# Reading a minibinder's interface with FliT

A tryptophan sits between a glutamine and a histidine along one helix of the flagellar protein FliT from Chitinibacteraceae, presenting a broad ring amid polar neighbors. It belongs to the mostly helical surface that an 80-residue, two-helix minibinder is modelled against here.

Target sequence, possibly a single domain: MARPDITHTLRALDVLAAQMLADAHEQRWDDLLERQPIWIALHQALHDIDWTQYSPQEQDQLTQLMDNLQNAIAELTALAEAWKPELQAMMNVLQNSSKLDRAYRV

Starting binder: DKIEKRKELVKRLEKLQKEFAEKEEEFEELVKKRADDDDDDDDEEEEEEKLLKKEAKLIVFFLGVSLDLAISLLEIWASR

Structure prediction before any mutation:
Amino acid sequence: MARPDITHTLRALDVLAAQMLADAHEQRWDDLLERQPIWIALHQALHDIDWTQYSPQEQDQLTQLMDNLQNAIAELTALAEAWKPELQAMMNVLQNSSKLDRAYRV
Amino acid sequence: DKIEKRKELVKRLEKLQKEFAEKEEEFEELVKKRADDDDDDDDEEEEEEKLLKKEAKLIVFFLGVSLDLAISLLEIWASR
């Protein structure tokens, strides 16, 4: 029984994903970046699930953890999709700053 | 049902990661050109450009890790 760490890993990922979702909602990108090494380490700790080692109740728990994590990832993805036009607008501001200076000189 | 939703999420992440990587390259060129041409107000503009570049890099990284994890979850689920 030294190897049921997948449940612990998935729980930690669920907590981390919730934290990253809150960071993204509040545009705390520095905090999000600091979670990067933890996110990578937890993902690398993930490995094949031997479903036969788990009772039906434990399998339901693992499934729920996986569903929660995927839902959090989907929400984070949606925020990133919404960020695309904002990123473009920020790039346009930088470019227009230079163009605006030229227009005013004329 | 759930498997299809997961596959769709992976495709969204792949597309988005690619699009943001292209945006990151555009930011790099923009910041590089402005740094070469800056004069009096470089401190204020440099900080804003560094922030935008940092945000673009964070989004690209976030999408890449999320994509890898989503693919891993699909593989674990499929092994059931």

Every structure and outcome below comes from computer prediction, and none is measured. All mutations are in the binder, and each variant is compared with its parent, the best design up to that point.

## 1. What comes of changing glutamate 48 to phenylalanine and valine 65 to asparagine?

Result: Predicted affinity is much higher, and this variant becomes the parent. Glu48 has no steady contact, whereas Phe48 lies against the target's hydrophobic Met90 and Leu94. Val65 only touches the target's Trp39; Asn65 keeps that contact, reaches Ile40, and hydrogen-bonds to Gln36 and, through a backbone atom, to Trp39. Both mutations suit their surroundings, and either could be responsible.

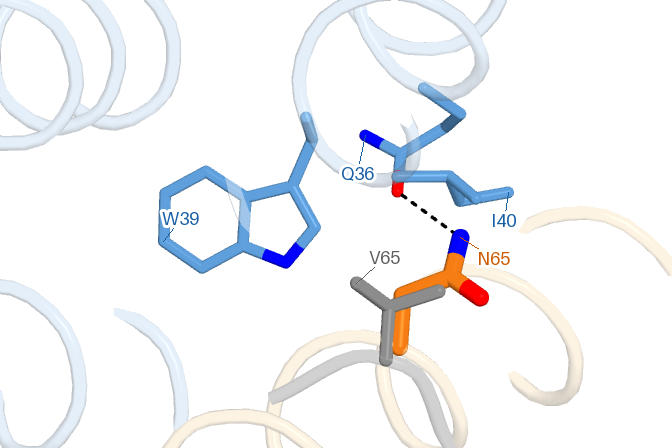
Valine 65 to asparagine near Gln36, Trp39 and Ile40, with the old side chain gray, the new one orange and target residues blue. Only one of the repeated predictions is pictured each time, with dashes for its possible hydrogen bonds; some don't hold up in repeat predictions, and the text doesn't count them.

## 2. How does arginine 34 to isoleucine fare?

Result: The mutation is predicted to impair binding greatly. At the end of the first helix, Arg34 rests on the target's Leu94 and hydrogen-bonds to its backbone and to Ser97. Isoleucine keeps only the nonpolar contact, suggesting that arginine's polar tip matters.

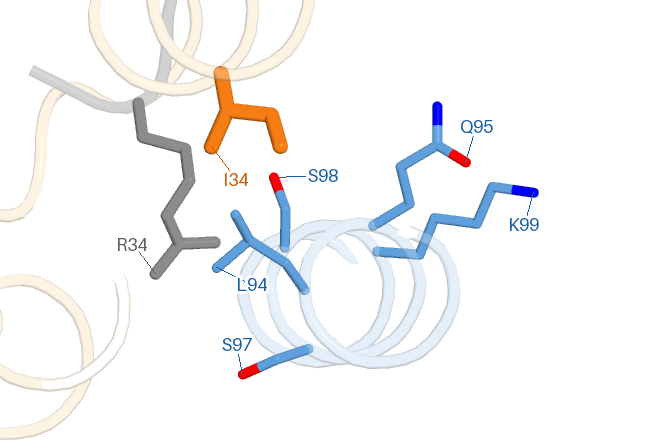
Arginine 34 to isoleucine, with the target's Leu94, Gln95, Ser97 and Ser98.

## 3. What about lysine 5 to leucine?

Result: Predicted affinity is far lower. Lys5 only grazes the target's Gln70, and leucine has no steady partner, which explains little. The binder's Arg6 also loses its salt bridge to the target's Asp67, so the start of the first helix may sit differently.

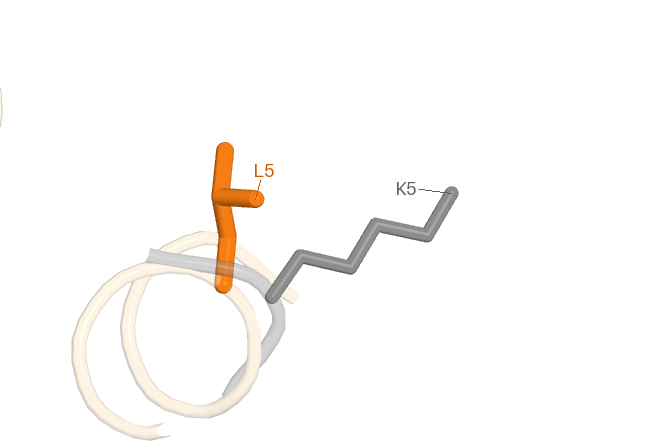
Lysine 5 to leucine, with the old binder overlaid on the new pose and no target residue near enough to draw.

## 4. What does leucine 69 to valine do?

Result: It is predicted to improve binding and is carried forward. In the second helix, the binder's Leu69 meets the target's Leu13, Trp39, His43, Leu69 and Ile73. Valine keeps all but Leu13, and the binder's Asp68 gains a backbone hydrogen bond with the target's His43. A shorter hydrophobic side chain may let the helix settle more comfortably.

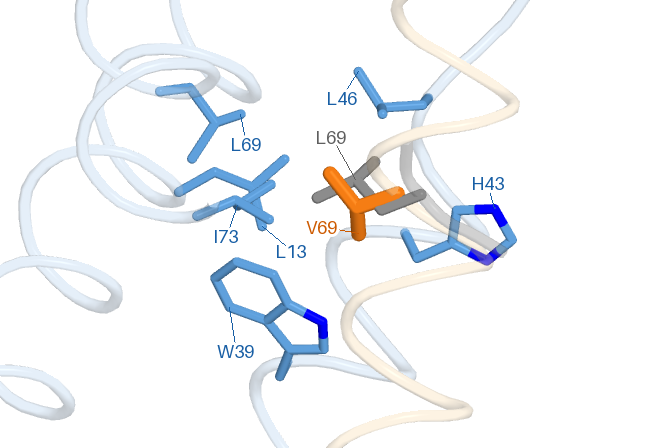
Leucine 69 to valine among the target's Leu13, Trp39, His43, Leu69 and Ile73.

## 5. What follows from arginine 6 to lysine with asparagine 65 to glutamine?

Result: Predicted affinity is lower, so the parent stays. Lys6 preserves arginine's contacts with the target's Asp67 and Gln70. Gln65, one carbon longer than asparagine, loses the hydrogen bond to the target's Gln36. That is a plausible cause, though neither mutation is tested alone.

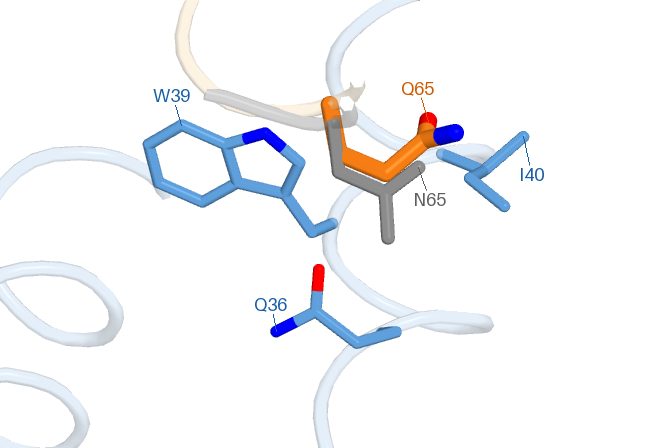
Asparagine 65 to glutamine beside the target's Gln36, Trp39 and Ile40.

## 6. How do phenylalanine 61 to histidine and tryptophan 77 to asparagine fare?

Result: The pair is predicted to impair binding. Phe61 covers the target's Leu33, Gln36 and Ile40, while histidine touches only Gln36. Trp77 spans the target's Trp51, Thr63 and Met66, while asparagine just brushes Met66. Both smaller, more polar replacements probably leave hydrophobic surface uncovered.

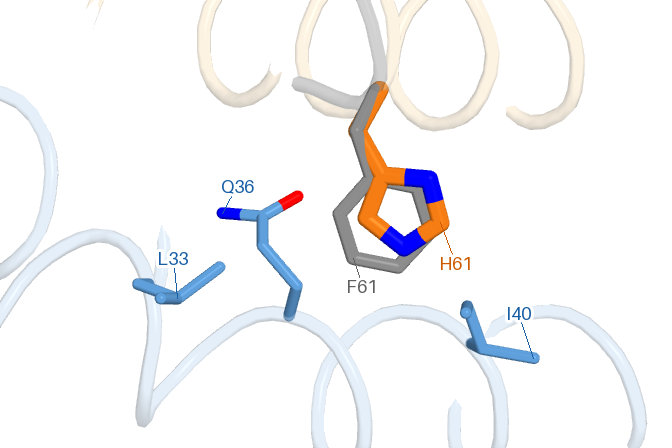
Phenylalanine 61 to histidine, with the target's Leu33, Gln36 and Ile40.

## 7. What about asparagine 65 to isoleucine with arginine 80 to isoleucine?

Result: Predicted affinity falls steeply. Ile65 touches the target's Gln36 and Ile40 but makes neither of asparagine's hydrogen bonds. At the binder's tail, Ile80 keeps arginine's contact with the target's Trp51 and adds Ile49. Extra nonpolar contact seems a poor trade for these polar groups, although the loss cannot be assigned to one position.

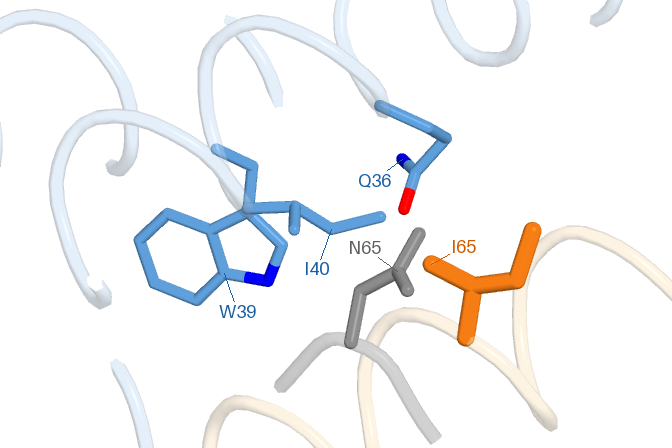
Asparagine 65 to isoleucine against the target's Gln36, Trp39 and Ile40.

## 8. What happens with glutamate 55 to proline and leucine 58 to isoleucine?

Result: This variant is predicted to impair binding. Pro55 still touches the target's Trp29 but lacks glutamate's hydrogen bond to it. Ile58, like leucine, meets the target's Trp29 and Leu33. Proline cannot donate a backbone hydrogen bond, so it may also strain the second helix.

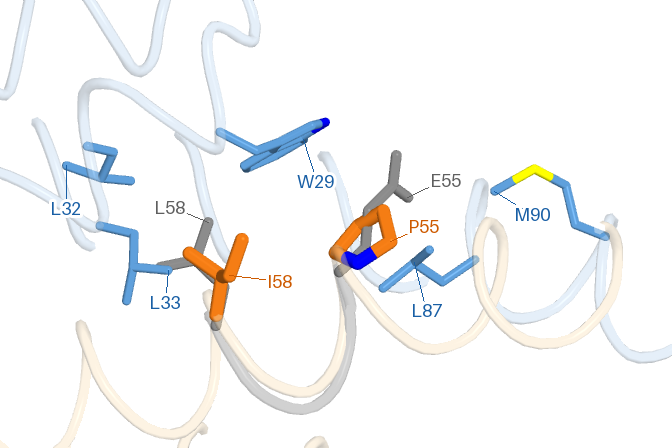
Glutamate 55 to proline and leucine 58 to isoleucine, near the target's Trp29, Leu32 and Leu33.

## 9. What comes of leucine 13 to alanine and aspartate 41 to glutamate?

Result: Predicted affinity is lower. The binder's Leu13 leans on the target's Thr77, which alanine scarcely reaches. Position 41, in the binder's loop, has no steady target contact with either residue, so the shortened side chain at 13 is the likelier cause.

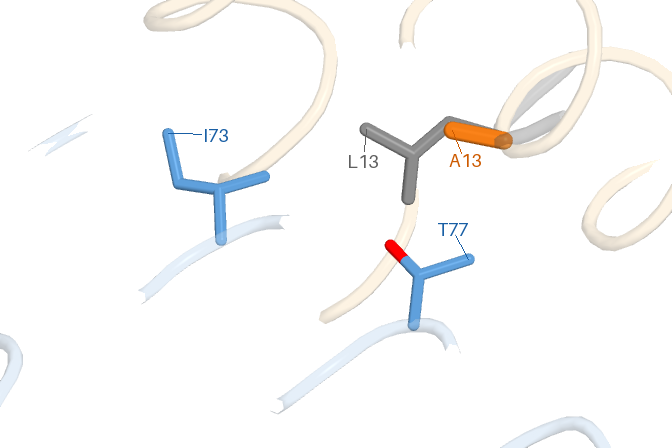
Leucine 13 to alanine opposite the target's Ile73 and Thr77.

## 10. How do lysine 23 to glutamine and phenylalanine 61 to tryptophan fare?

Result: Together they are predicted to impair binding. Lys23 only skims the target's Gln88 and Met91, whereas Gln23 contacts Leu87 and Met91 and hydrogen-bonds to Gln88 and the Lys84 backbone. Trp61 retains phenylalanine's partners and adds the target's Pro37. These richer contacts do not explain the decline.

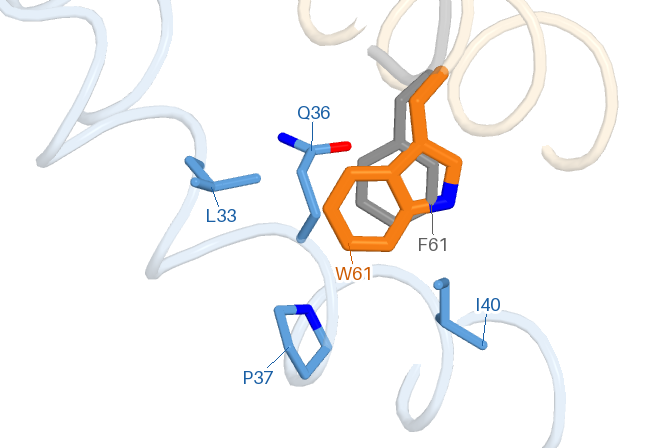
Phenylalanine 61 to tryptophan, with the target's Leu33, Gln36, Pro37 and Ile40.

## 11. What about aspartate 38 to glutamate with phenylalanine 62 to glutamine?

Result: Predicted affinity is much lower, and the variant cannot be placed on the target with confidence. In the parent, the loop residue Asp38 has no steady contact, while Phe62 nestles among the target's Met20, Leu32, Gln36, Leu76 and Trp83. Putting an amide into this largely hydrophobic pocket probably removes an anchor.

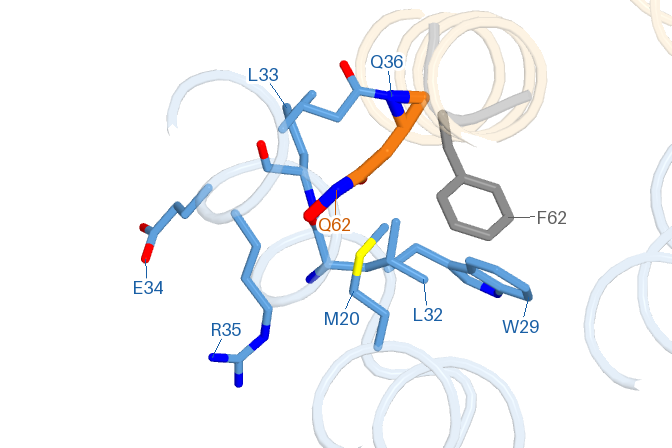
Phenylalanine 62 to glutamine in an uncertain pose, near the target's Met20, Trp29, Leu32 and Gln36.

## 12. What happens when arginine 34 to isoleucine joins asparagine 65 to glutamine?

Result: The combination is predicted to impair binding severely. In this parent, Arg34 contacts the target's Leu94 and hydrogen-bonds to Ser98; isoleucine hardly reaches Leu94. Gln65 again misses the bond to the target's Gln36. The mutation at 34 is costly alone in variant 2, so it could account for much of this.

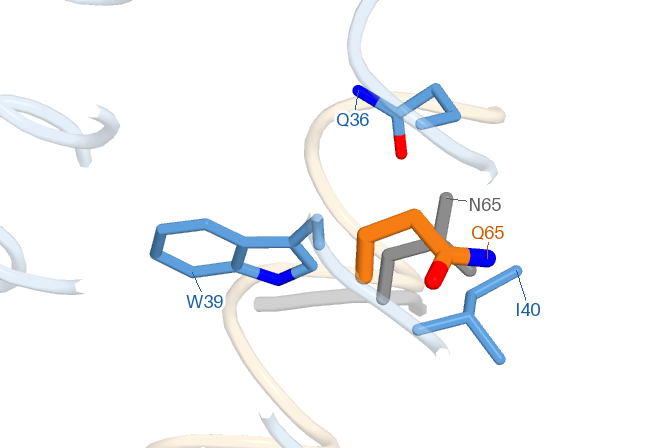
Asparagine 65 to glutamine, with the target's Gln36, Trp39 and Ile40.

## 13. What follows from isoleucine 59 to leucine and phenylalanine 62 to tryptophan?

Result: Predicted affinity drops. Leu59 keeps isoleucine's contact with the target's Trp83. Trp62 retains the target's Leu32 and Leu76 and gains Ala80, but gives up Met20, Gln36 and Trp83. The larger ring may fit the pocket less well.

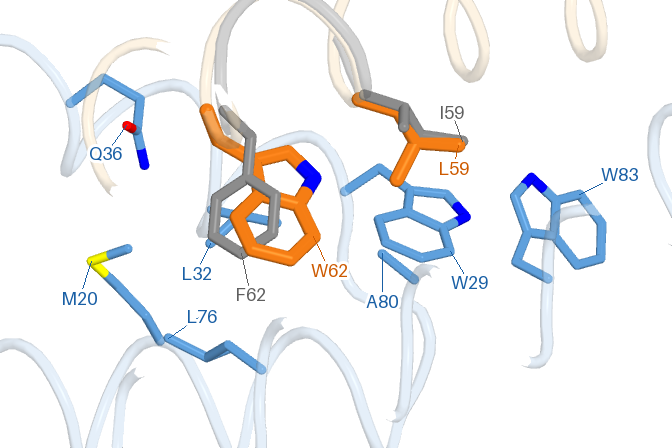
Isoleucine 59 to leucine and phenylalanine 62 to tryptophan, among the target's Met20, Leu32, Leu76 and Trp83.

## 14. What does arginine 80 to lysine do?

Result: It is predicted to impair binding. Lysine keeps the contact with the target's Trp51 and adds a hydrogen bond to Thr63, but the binder's Trp77 loses Trp51. Arginine's flat guanidinium group may support this aromatic cluster better.

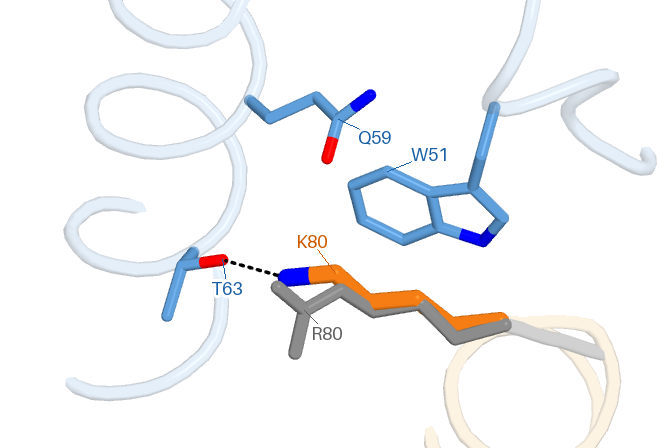
Arginine 80 to lysine, with the target's Trp51, Gln59 and Thr63.

## 15. How do glutamate 55 to glutamine and serine 79 to asparagine fare?

Result: Predicted affinity is higher, and this variant becomes the parent. Gln55 stays against the target's Trp29 without glutamate's hydrogen bond. Asn79 gives up serine's bond to the target's Trp51 and only brushes Asp48. Those losses do not explain the gain. Elsewhere, the binder's Glu75 no longer crowds the target's Asp48, which may ease repulsion, though its Glu45 now approaches the target's Asp101.

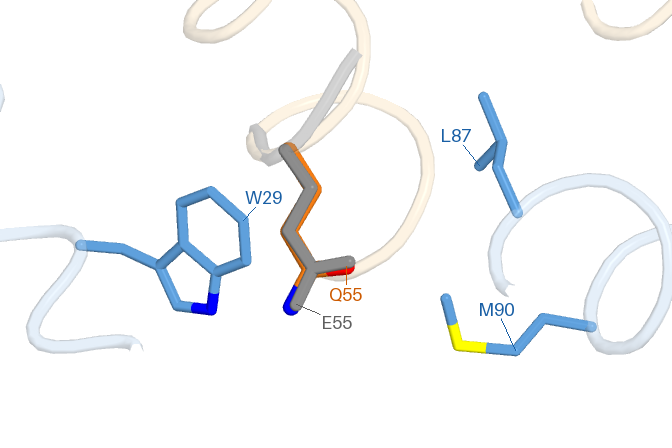
Glutamate 55 to glutamine near the target's Trp29, Leu87 and Met90.

## 16. What about glutamate 45 to asparagine with glutamate 49 to aspartate?

Result: The pair is predicted to impair binding greatly, and the parent stays. Glu45 hydrogen-bonds to the target's Ser97 despite the like charge of nearby Asp101; Asn45 merely grazes Arg102. Asp49 largely loses glutamate's contact with the target's Leu94. Both side chains may be too short.

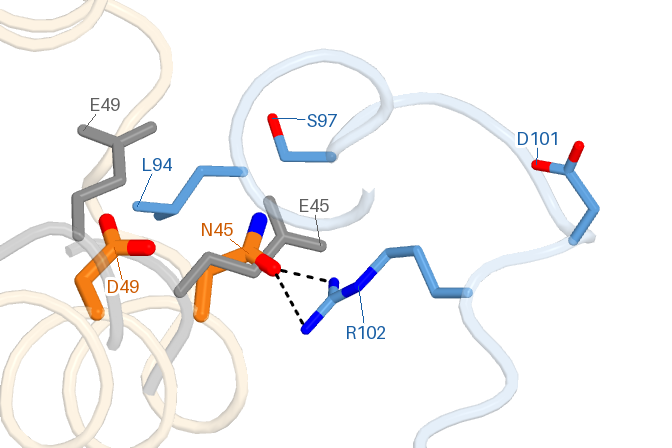
Glutamate 45 to asparagine and glutamate 49 to aspartate, with the target's Leu94, Ser97, Asp101 and Arg102.

## What does FliT want from a binder?

The best design is variant 15, which carries Phe48, Gln55, Asn65, Val69 and Asn79. Its modelled interface is confident, and its predicted affinity is far higher than the starting binder's.

Final binder: DKIEKRKELVKRLEKLQKEFAEKEEEFEELVKKRADDDDDDDDEEEEFEKLLKKQAKLIVFFLGNSLDVAISLLEIWANR

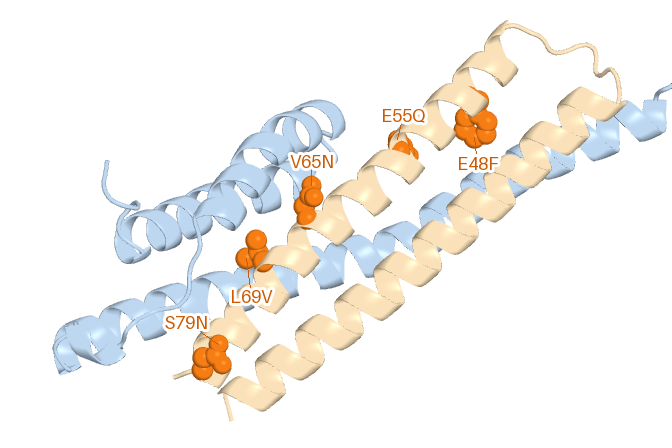
The final complex, with the target pale blue, the binder pale orange and side chains that differ from the start as orange spheres.

The predictions favor a hydrophobic face on the binder's second helix: Phe62 in the target's pocket around Leu32 and Leu76, Phe61 over Leu33 and Ile40, Phe48 on Met90 and Leu94, compact Val69 by Trp39, and Trp77 by Trp51. On the first helix, they favor keeping Leu13 against the target's Thr77.

They also favor polar side chains of the right reach: Asn65 for the target's Gln36, Arg34 for the Leu94 backbone, Glu45 for Ser97 and Arg80 by Trp51, along with Lys5 near Gln70.

The predictions argue against making those polar positions hydrophobic, shrinking or enlarging the aromatic anchors, and placing proline within the helix. Only the preferences at 5, 34, 69 and 80 rest on single mutations; the rest are inferred from pairs.